# Side-chain swaps in a minibinder against a peptidase M15A domain

The surface covered by the binder is largely helical, with hydrophobic side chains at its centre and acidic and basic ones around the rim. It belongs to a peptidase M15A C-terminal domain-containing protein, and the 77-residue binder met it with two helices.

Target sequence: MKTKDSSVETKFHPLLTSLLFSFDAMYRKWGGEITITSGSEHTTRHGKTSLHYATPACAVDTRIWDVIVSKGSLAGTIIHAQEQYEALLVMRDLFCKREGIPSSWIDVILEKDHIHTEYQPKREGS

Starting binder: SIKRRKRAVIRVLPYMYDQMADLDAQEAAAGGKYDLLARLASQKEFLADLIKFGEAELKSLEARLAAIGGKDDDDDQ

Predicted complex (target, then binder):
Amino acid sequence: MKTKDSSVETKFHPLLTSLLFSFDAMYRKWGGEITITSGSEHTTRHGKTSLHYATPACAVDTRIWDVIVSKGSLAGTIIHAQEQYEALLVMRDLFCKREGIPSSWIDVILEKDHIHTEYQPKREGS
Amino acid sequence: SIKRRKRAVIRVLPYMYDQMADLDAQEAAAGGKYDLLARLASQKEFLADLIKFGEAELKSLEARLAAIGGKDDDDDQ
Repeated sequence: MKTKDSSVETKFHPLLTSLLFSFDAMYRKWGGEITITSGSEHTTRHGKTSLHYATPACAVDTRIWDVIVSKGSLAGTIIHAQEQYEALLVMRDLFCKREGIPSSWIDVILEKDHIHTEYQPKREGS
Repeated sequence: SIKRRKRAVIRVLPYMYDQMADLDAQEAAAGGKYDLLARLASQKEFLADLIKFGEAELKSLEARLAAIGGKDDDDDQ
């Protein structure tokens, strides 16, 4: 996994880091990798209460550009943003089962130009 | 939908199988480096749990589709 450039900081909560590792393993099977487009860096791009600004950060944005599968019988297949998002939802659910936490504590959100993933433990009914 | 979720799970599982094979190859190449072998074994255990849960969900989704005769809103594509 990589960052889009040197402006991106990666001081994440350990659980979010572990989740990103699982996401990256899937992308690497396609012949790509997770590219972090926003992490823990302090900017004005997020609202003041953003989980990007938690210490350590509990939110990350990742690139959704098409992934062209580079190997195997599916070489040349294109994995679009919607298919990336659906795969990450499955990975989120499996990760939460393994960790013993509710899936509602990890939001994976497909946005216009990235996927936003955040970790926020929630009280019942929130 | 059930069909969309099943398709996503089918798409995810081969990644995990291939990643397990990659971890096996790294173990074979580790040359007796104990710390590396221990980290690889921990990674494989984690991945094995994910595979177990993914396979269980796939079986559940297949059973749910059979119970409704394959009628799911994913067919509207």

All structures and outcomes were computed rather than measured, each effect being inferred by comparing predicted interfaces. Every mutant carried one or more swaps in the binder and was judged against the parent, the best design up to that point.

## 1. p.Phe53Asp

Swapping Phe53 for aspartate reduced predicted binding. On the binder's second helix, the ring had rested against target Lys97 and Arg98. The mutant could not be placed reliably, but a short carboxylate, despite its complementary charge, presumably could not cover those long side chains.

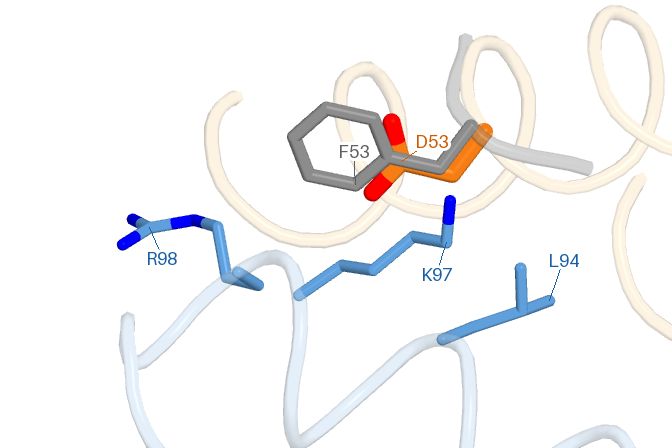
The p.Phe53Asp mutant overlaid on the parent's pose near target Leu94, Lys97 and Arg98, with the old side chain gray, the new one orange and target residues blue. Only one of the repeated predictions is pictured each time, with dashes for its possible hydrogen bonds; some don't hold up in repeat predictions, and the text doesn't count them.

## 2. p.Gln19Tyr and p.Phe53Asn

This pair was predicted to bind more weakly, and its position on the target was uncertain. Binder Gln19, on the first helix, had only grazed target Ala25. Losing the ring at position 53 again was a plausible cause, although the swaps were not separated.

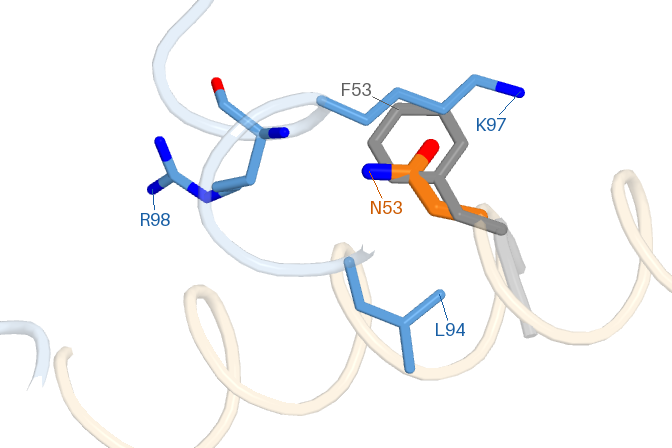
The p.Phe53Asn swap beside target Leu94, Lys97 and Arg98.

## 3. p.Glu57Arg

With p.Glu57Arg, predicted binding fell. The second-helix glutamate had made only marginal contact with target Leu94, and no dependable model of the mutant complex emerged, so the contacts left the result unexplained.

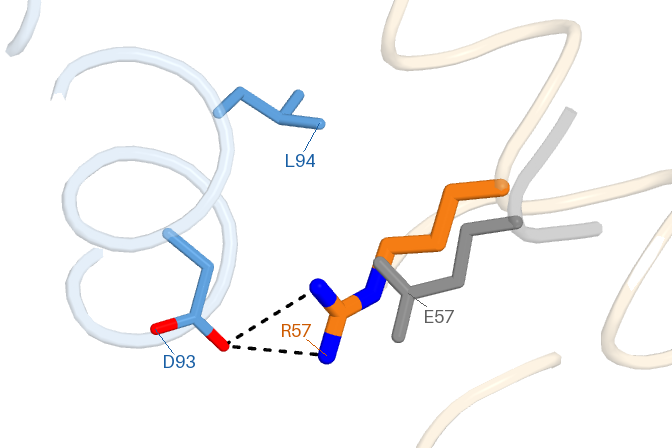
The p.Glu57Arg swap near target Asp93 and Leu94.

## 4. p.Arg11Lys and p.Leu50Ile

These conservative swaps together reduced predicted binding. Binder Arg11 had lain against target Glu83, and binder Leu50 against target Leu94 and Arg98. Isoleucine branches closer to the backbone and may have fitted less well, but the mutant's placement was doubtful and neither swap could be singled out.

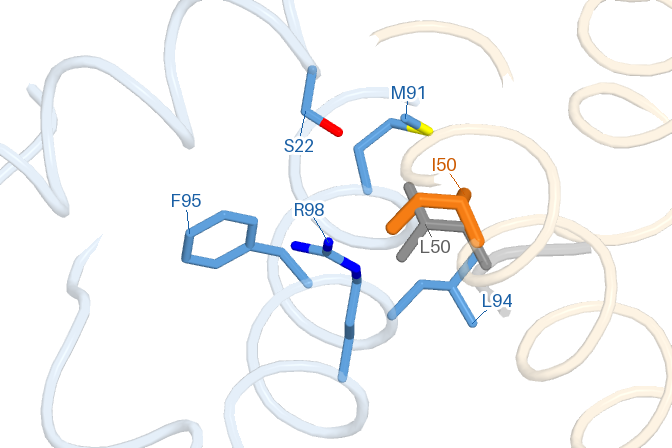
The p.Leu50Ile swap with target Ser22, Met91, Leu94, Phe95 and Arg98.

## 5. p.Arg5Phe and p.Phe53Leu

Weaker binding was predicted for this combination, again without a reliable arrangement of the chains. Binder Arg5 had covered target Val90 and formed a salt bridge with target Asp93, which phenylalanine cannot do. Leucine also offered target Lys97 and Arg98 less surface than the ring had. Either change could have mattered.

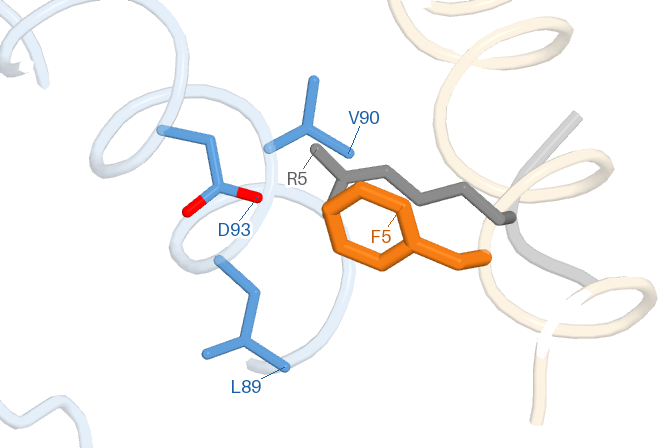
The p.Arg5Phe swap near target Leu89, Val90 and Asp93.

## 6. p.Asp49Lys

The charge reversal p.Asp49Lys reduced predicted binding. This second-helix aspartate had formed a salt bridge with target Arg98. Repulsion between like charges was a reasonable inference, though the modelled complex was too uncertain to show it.

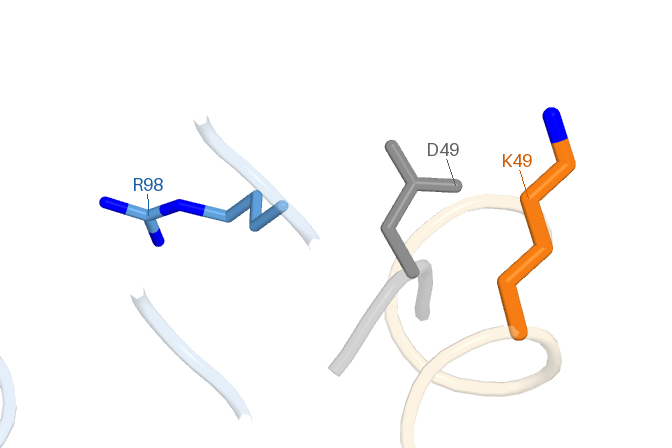
The p.Asp49Lys swap opposite target Arg98.

## 7. p.Arg11Ile and p.Tyr15Phe

Together, these first-helix swaps improved predicted binding. Binder residue 11 left target Glu83 for the hydrophobic Trp30 and Leu74, while binder Arg7 gained a salt bridge to that glutamate. Binder residue 15 lost its hydrogen bond and packing with target Trp30, kept Met26 and Lys29, and added Ala25 and Met91.

Better burial of nonpolar surface probably contributed, although credit could not be divided between the swaps. Both were carried forward in the new parent.

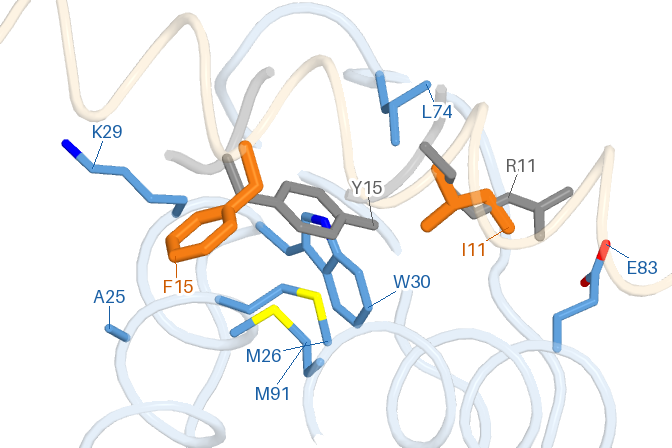
The p.Arg11Ile and p.Tyr15Phe swaps among target Ala25, Met26, Lys29, Trp30, Leu74, Glu83 and Met91.

## 8. p.Pro14Leu

The p.Pro14Leu mutant was predicted to bind much more tightly. Proline had scarcely reached target Ser73, whereas leucine settled against both Ser73 and Leu74 in a target loop. Binder Asp18 also gained a hydrogen bond to the backbone of that serine.

Leucine plausibly supplied hydrophobic cover while restoring a backbone amide hydrogen to the first helix, which proline tends to distort. This mutant became the parent.

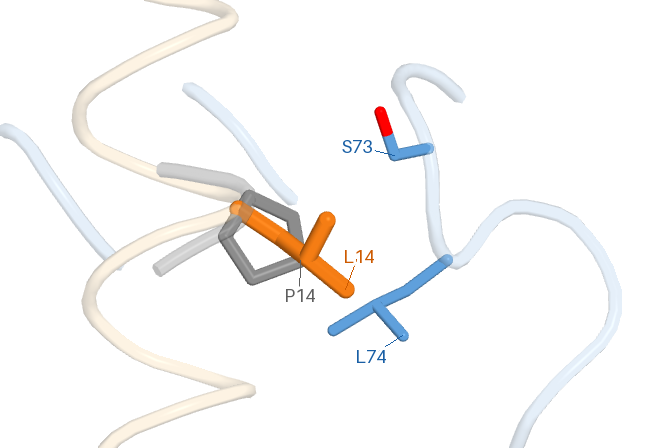
The p.Pro14Leu swap against target Ser73 and Leu74.

## 9. p.Phe15Arg

Introducing p.Phe15Arg greatly reduced predicted binding. Arginine touched target Met26, Lys29 and Trp30 and hydrogen-bonded to the Lys29 backbone, but abandoned Ala25 and Met91. Binder Leu14 and Asp18 lost contacts with target Ser73, and binder Met16 with target Leu94. A charge in this mostly nonpolar site apparently unsettled its neighbours.

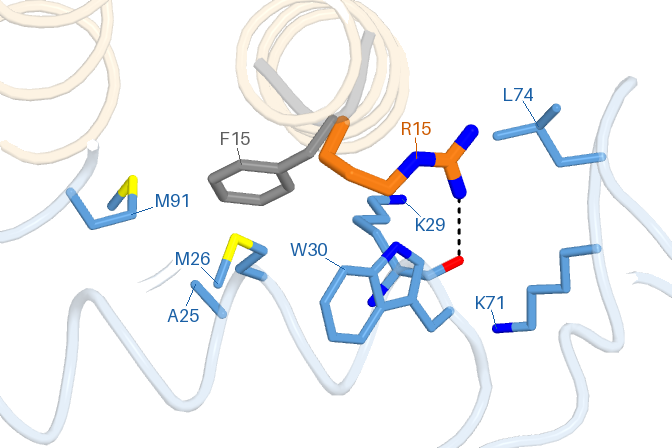
The p.Phe15Arg swap among target Ala25, Met26, Lys29, Trp30, Lys71, Leu74 and Met91.

## 10. p.Val9Leu

Predicted binding was essentially unchanged by p.Val9Leu, and the parent stood. The first-helix valine had sat against target Val90, which leucine only brushed despite its extra length. This contact seemed to tolerate some loosening.

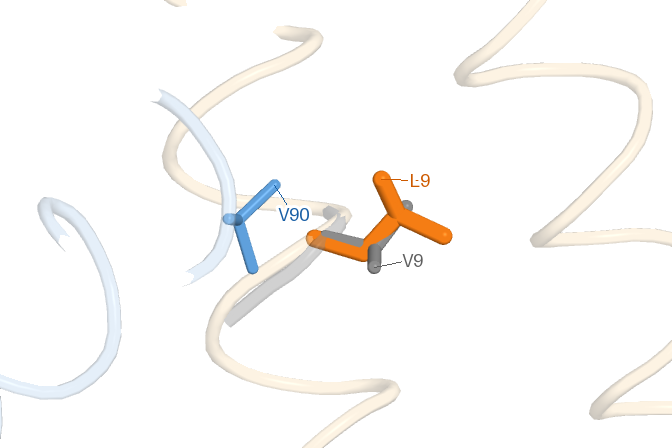
The p.Val9Leu swap beside target Val90.

## 11. p.Arg5Tyr and p.Leu50Ala

This double mutant was predicted to bind more weakly. Tyrosine kept the contact with target Val90 but not the salt bridge to Asp93. Alanine hardly reached target Leu94, and binder residues 49, 50 and 53 all lost their hold on target Arg98. Lost charge pairing and lost bulk were both possible causes.

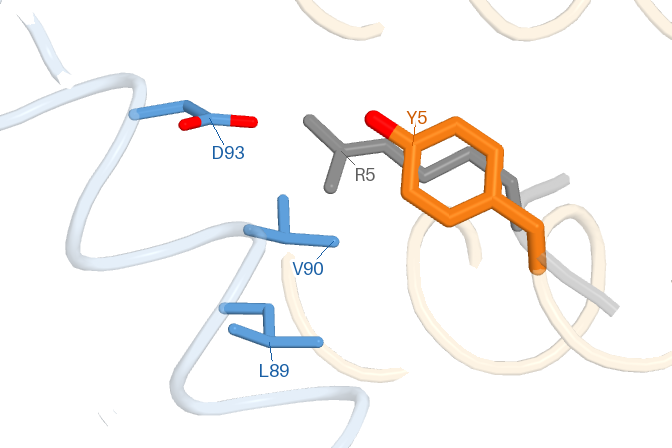
The p.Arg5Tyr swap near target Leu89, Val90 and Asp93.

## 12. p.Asp18Tyr and p.Phe53Tyr

The two tyrosine swaps reduced predicted binding. Binder residue 18 gave up its hydrogen bonds to target Ser73 and merely skimmed Lys29 and Lys71, while binder Ile11 and Leu14 lost contacts with the target loop. Binder Tyr53 still lay against target Lys97 and Arg98. This mutant alone could not show which swap was responsible.

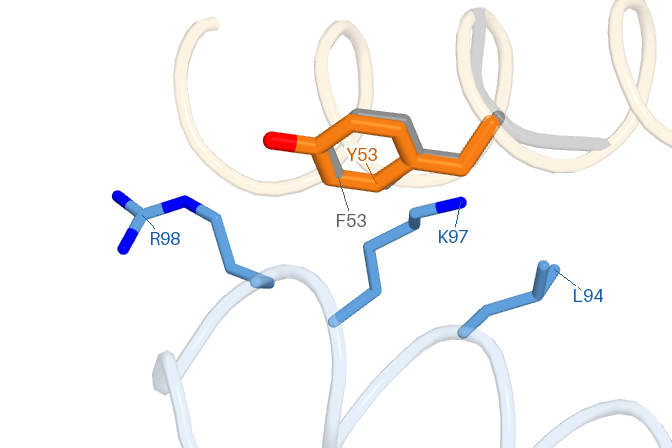
The p.Phe53Tyr swap beside target Leu94, Lys97 and Arg98.

## 13. p.Ile11Lys

Weaker predicted binding followed p.Ile11Lys. Isoleucine had nestled against target Leu74, whereas lysine lay against target Trp30 instead. The result suggested that a compact nonpolar side chain suited this position better than a long, charged one.

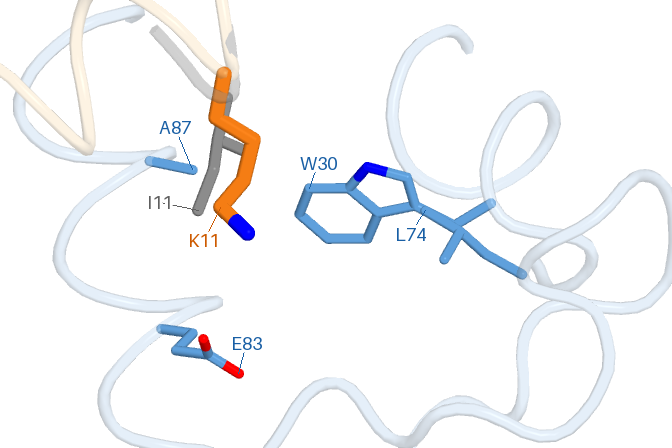
The p.Ile11Lys swap with target Trp30, Leu74, Glu83 and Ala87.

## 14. p.Asp18Tyr

On its own, p.Asp18Tyr left predicted binding about the same and was not retained. The hydrogen bonds to target Ser73 disappeared again, along with some loop packing. New contacts, from binder Phe15 to target Trp30 and Val69 and from binder Val12 to target Met26, may have compensated. The loss in mutant 12 therefore pointed to p.Phe53Tyr or to the combination.

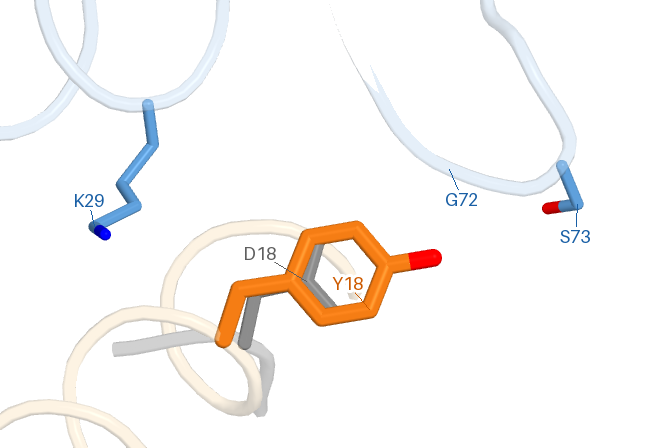
The p.Asp18Tyr swap near target Lys29, Gly72 and Ser73.

## 15. p.Gly54Ser

The second-helix swap p.Gly54Ser made no clear difference to predicted binding and was dropped. Glycine and serine both lay at the fringe of target Leu94, so the small polar addition evidently had little to engage. Contacts elsewhere shifted without apparent net effect.

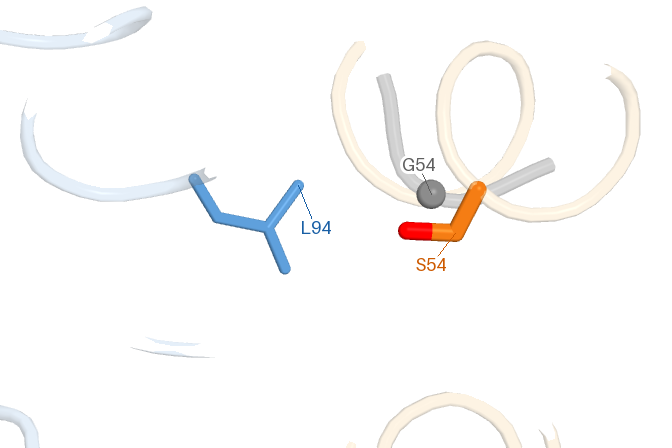
The p.Gly54Ser swap beside target Leu94.

## 16. p.Phe46Tyr

With p.Phe46Tyr, predicted binding stayed level, and the parent was kept. The second-helix ring remained against target Arg98 but no longer packed with target Phe95. The added hydroxyl appeared tolerable, without offering an advantage.

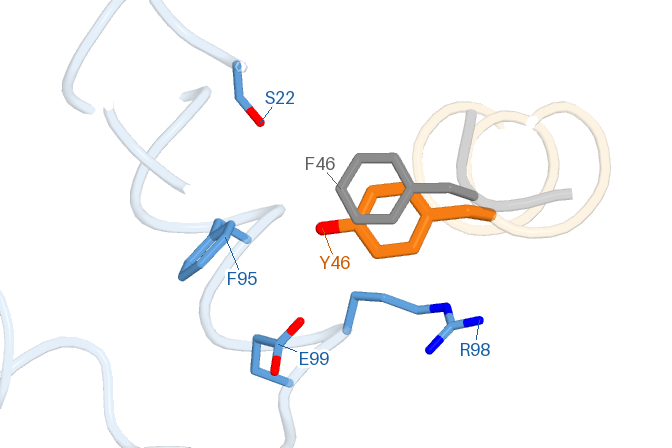
The p.Phe46Tyr swap with target Ser22, Phe95, Arg98 and Glu99.

## What the target wants from a binder

The best design was mutant 8, combining p.Arg11Ile, p.Pro14Leu and p.Tyr15Phe. Its interface was confidently modelled, and it was predicted to bind far more tightly than the starting design.

Final binder: SIKRRKRAVIIVLLFMYDQMADLDAQEAAAGGKYDLLARLASQKEFLADLIKFGEAELKSLEARLAAIGGKDDDDDQ

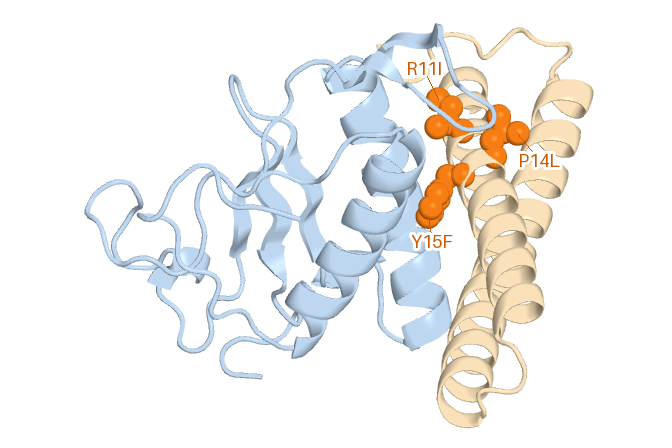
The whole final complex, with the target pale blue, the binder pale orange and side chains that differ from the start as orange spheres.

The predictions favored a hydrophobic face on the binder's first helix: Ile11 and Leu14 against the target loop at Ser73 and Leu74, and Phe15 against target Ala25, Met26, Lys29 and Met91. Binder Val12 and Met16, never swapped, extended this face across target Ala87, Val90 and Leu94. On the second helix, the favored arrangement retained binder Leu50 and Phe53 over target Leu94, Lys97 and Arg98, with an acidic residue at binder position 49.

Around the rim, binder Arg4, Arg5, Arg7 and Asp22 paired with target Glu86, Asp93, Glu83 and Lys29, respectively, though none was tested alone. Binder positions 9, 18, 46 and 54 each tolerated the substitution tried. The predictions argued against proline at binder position 14, positive charge at 11, 15, 49 or 57, and aspartate at 53, with less certainty where the mutant could not be placed on the target.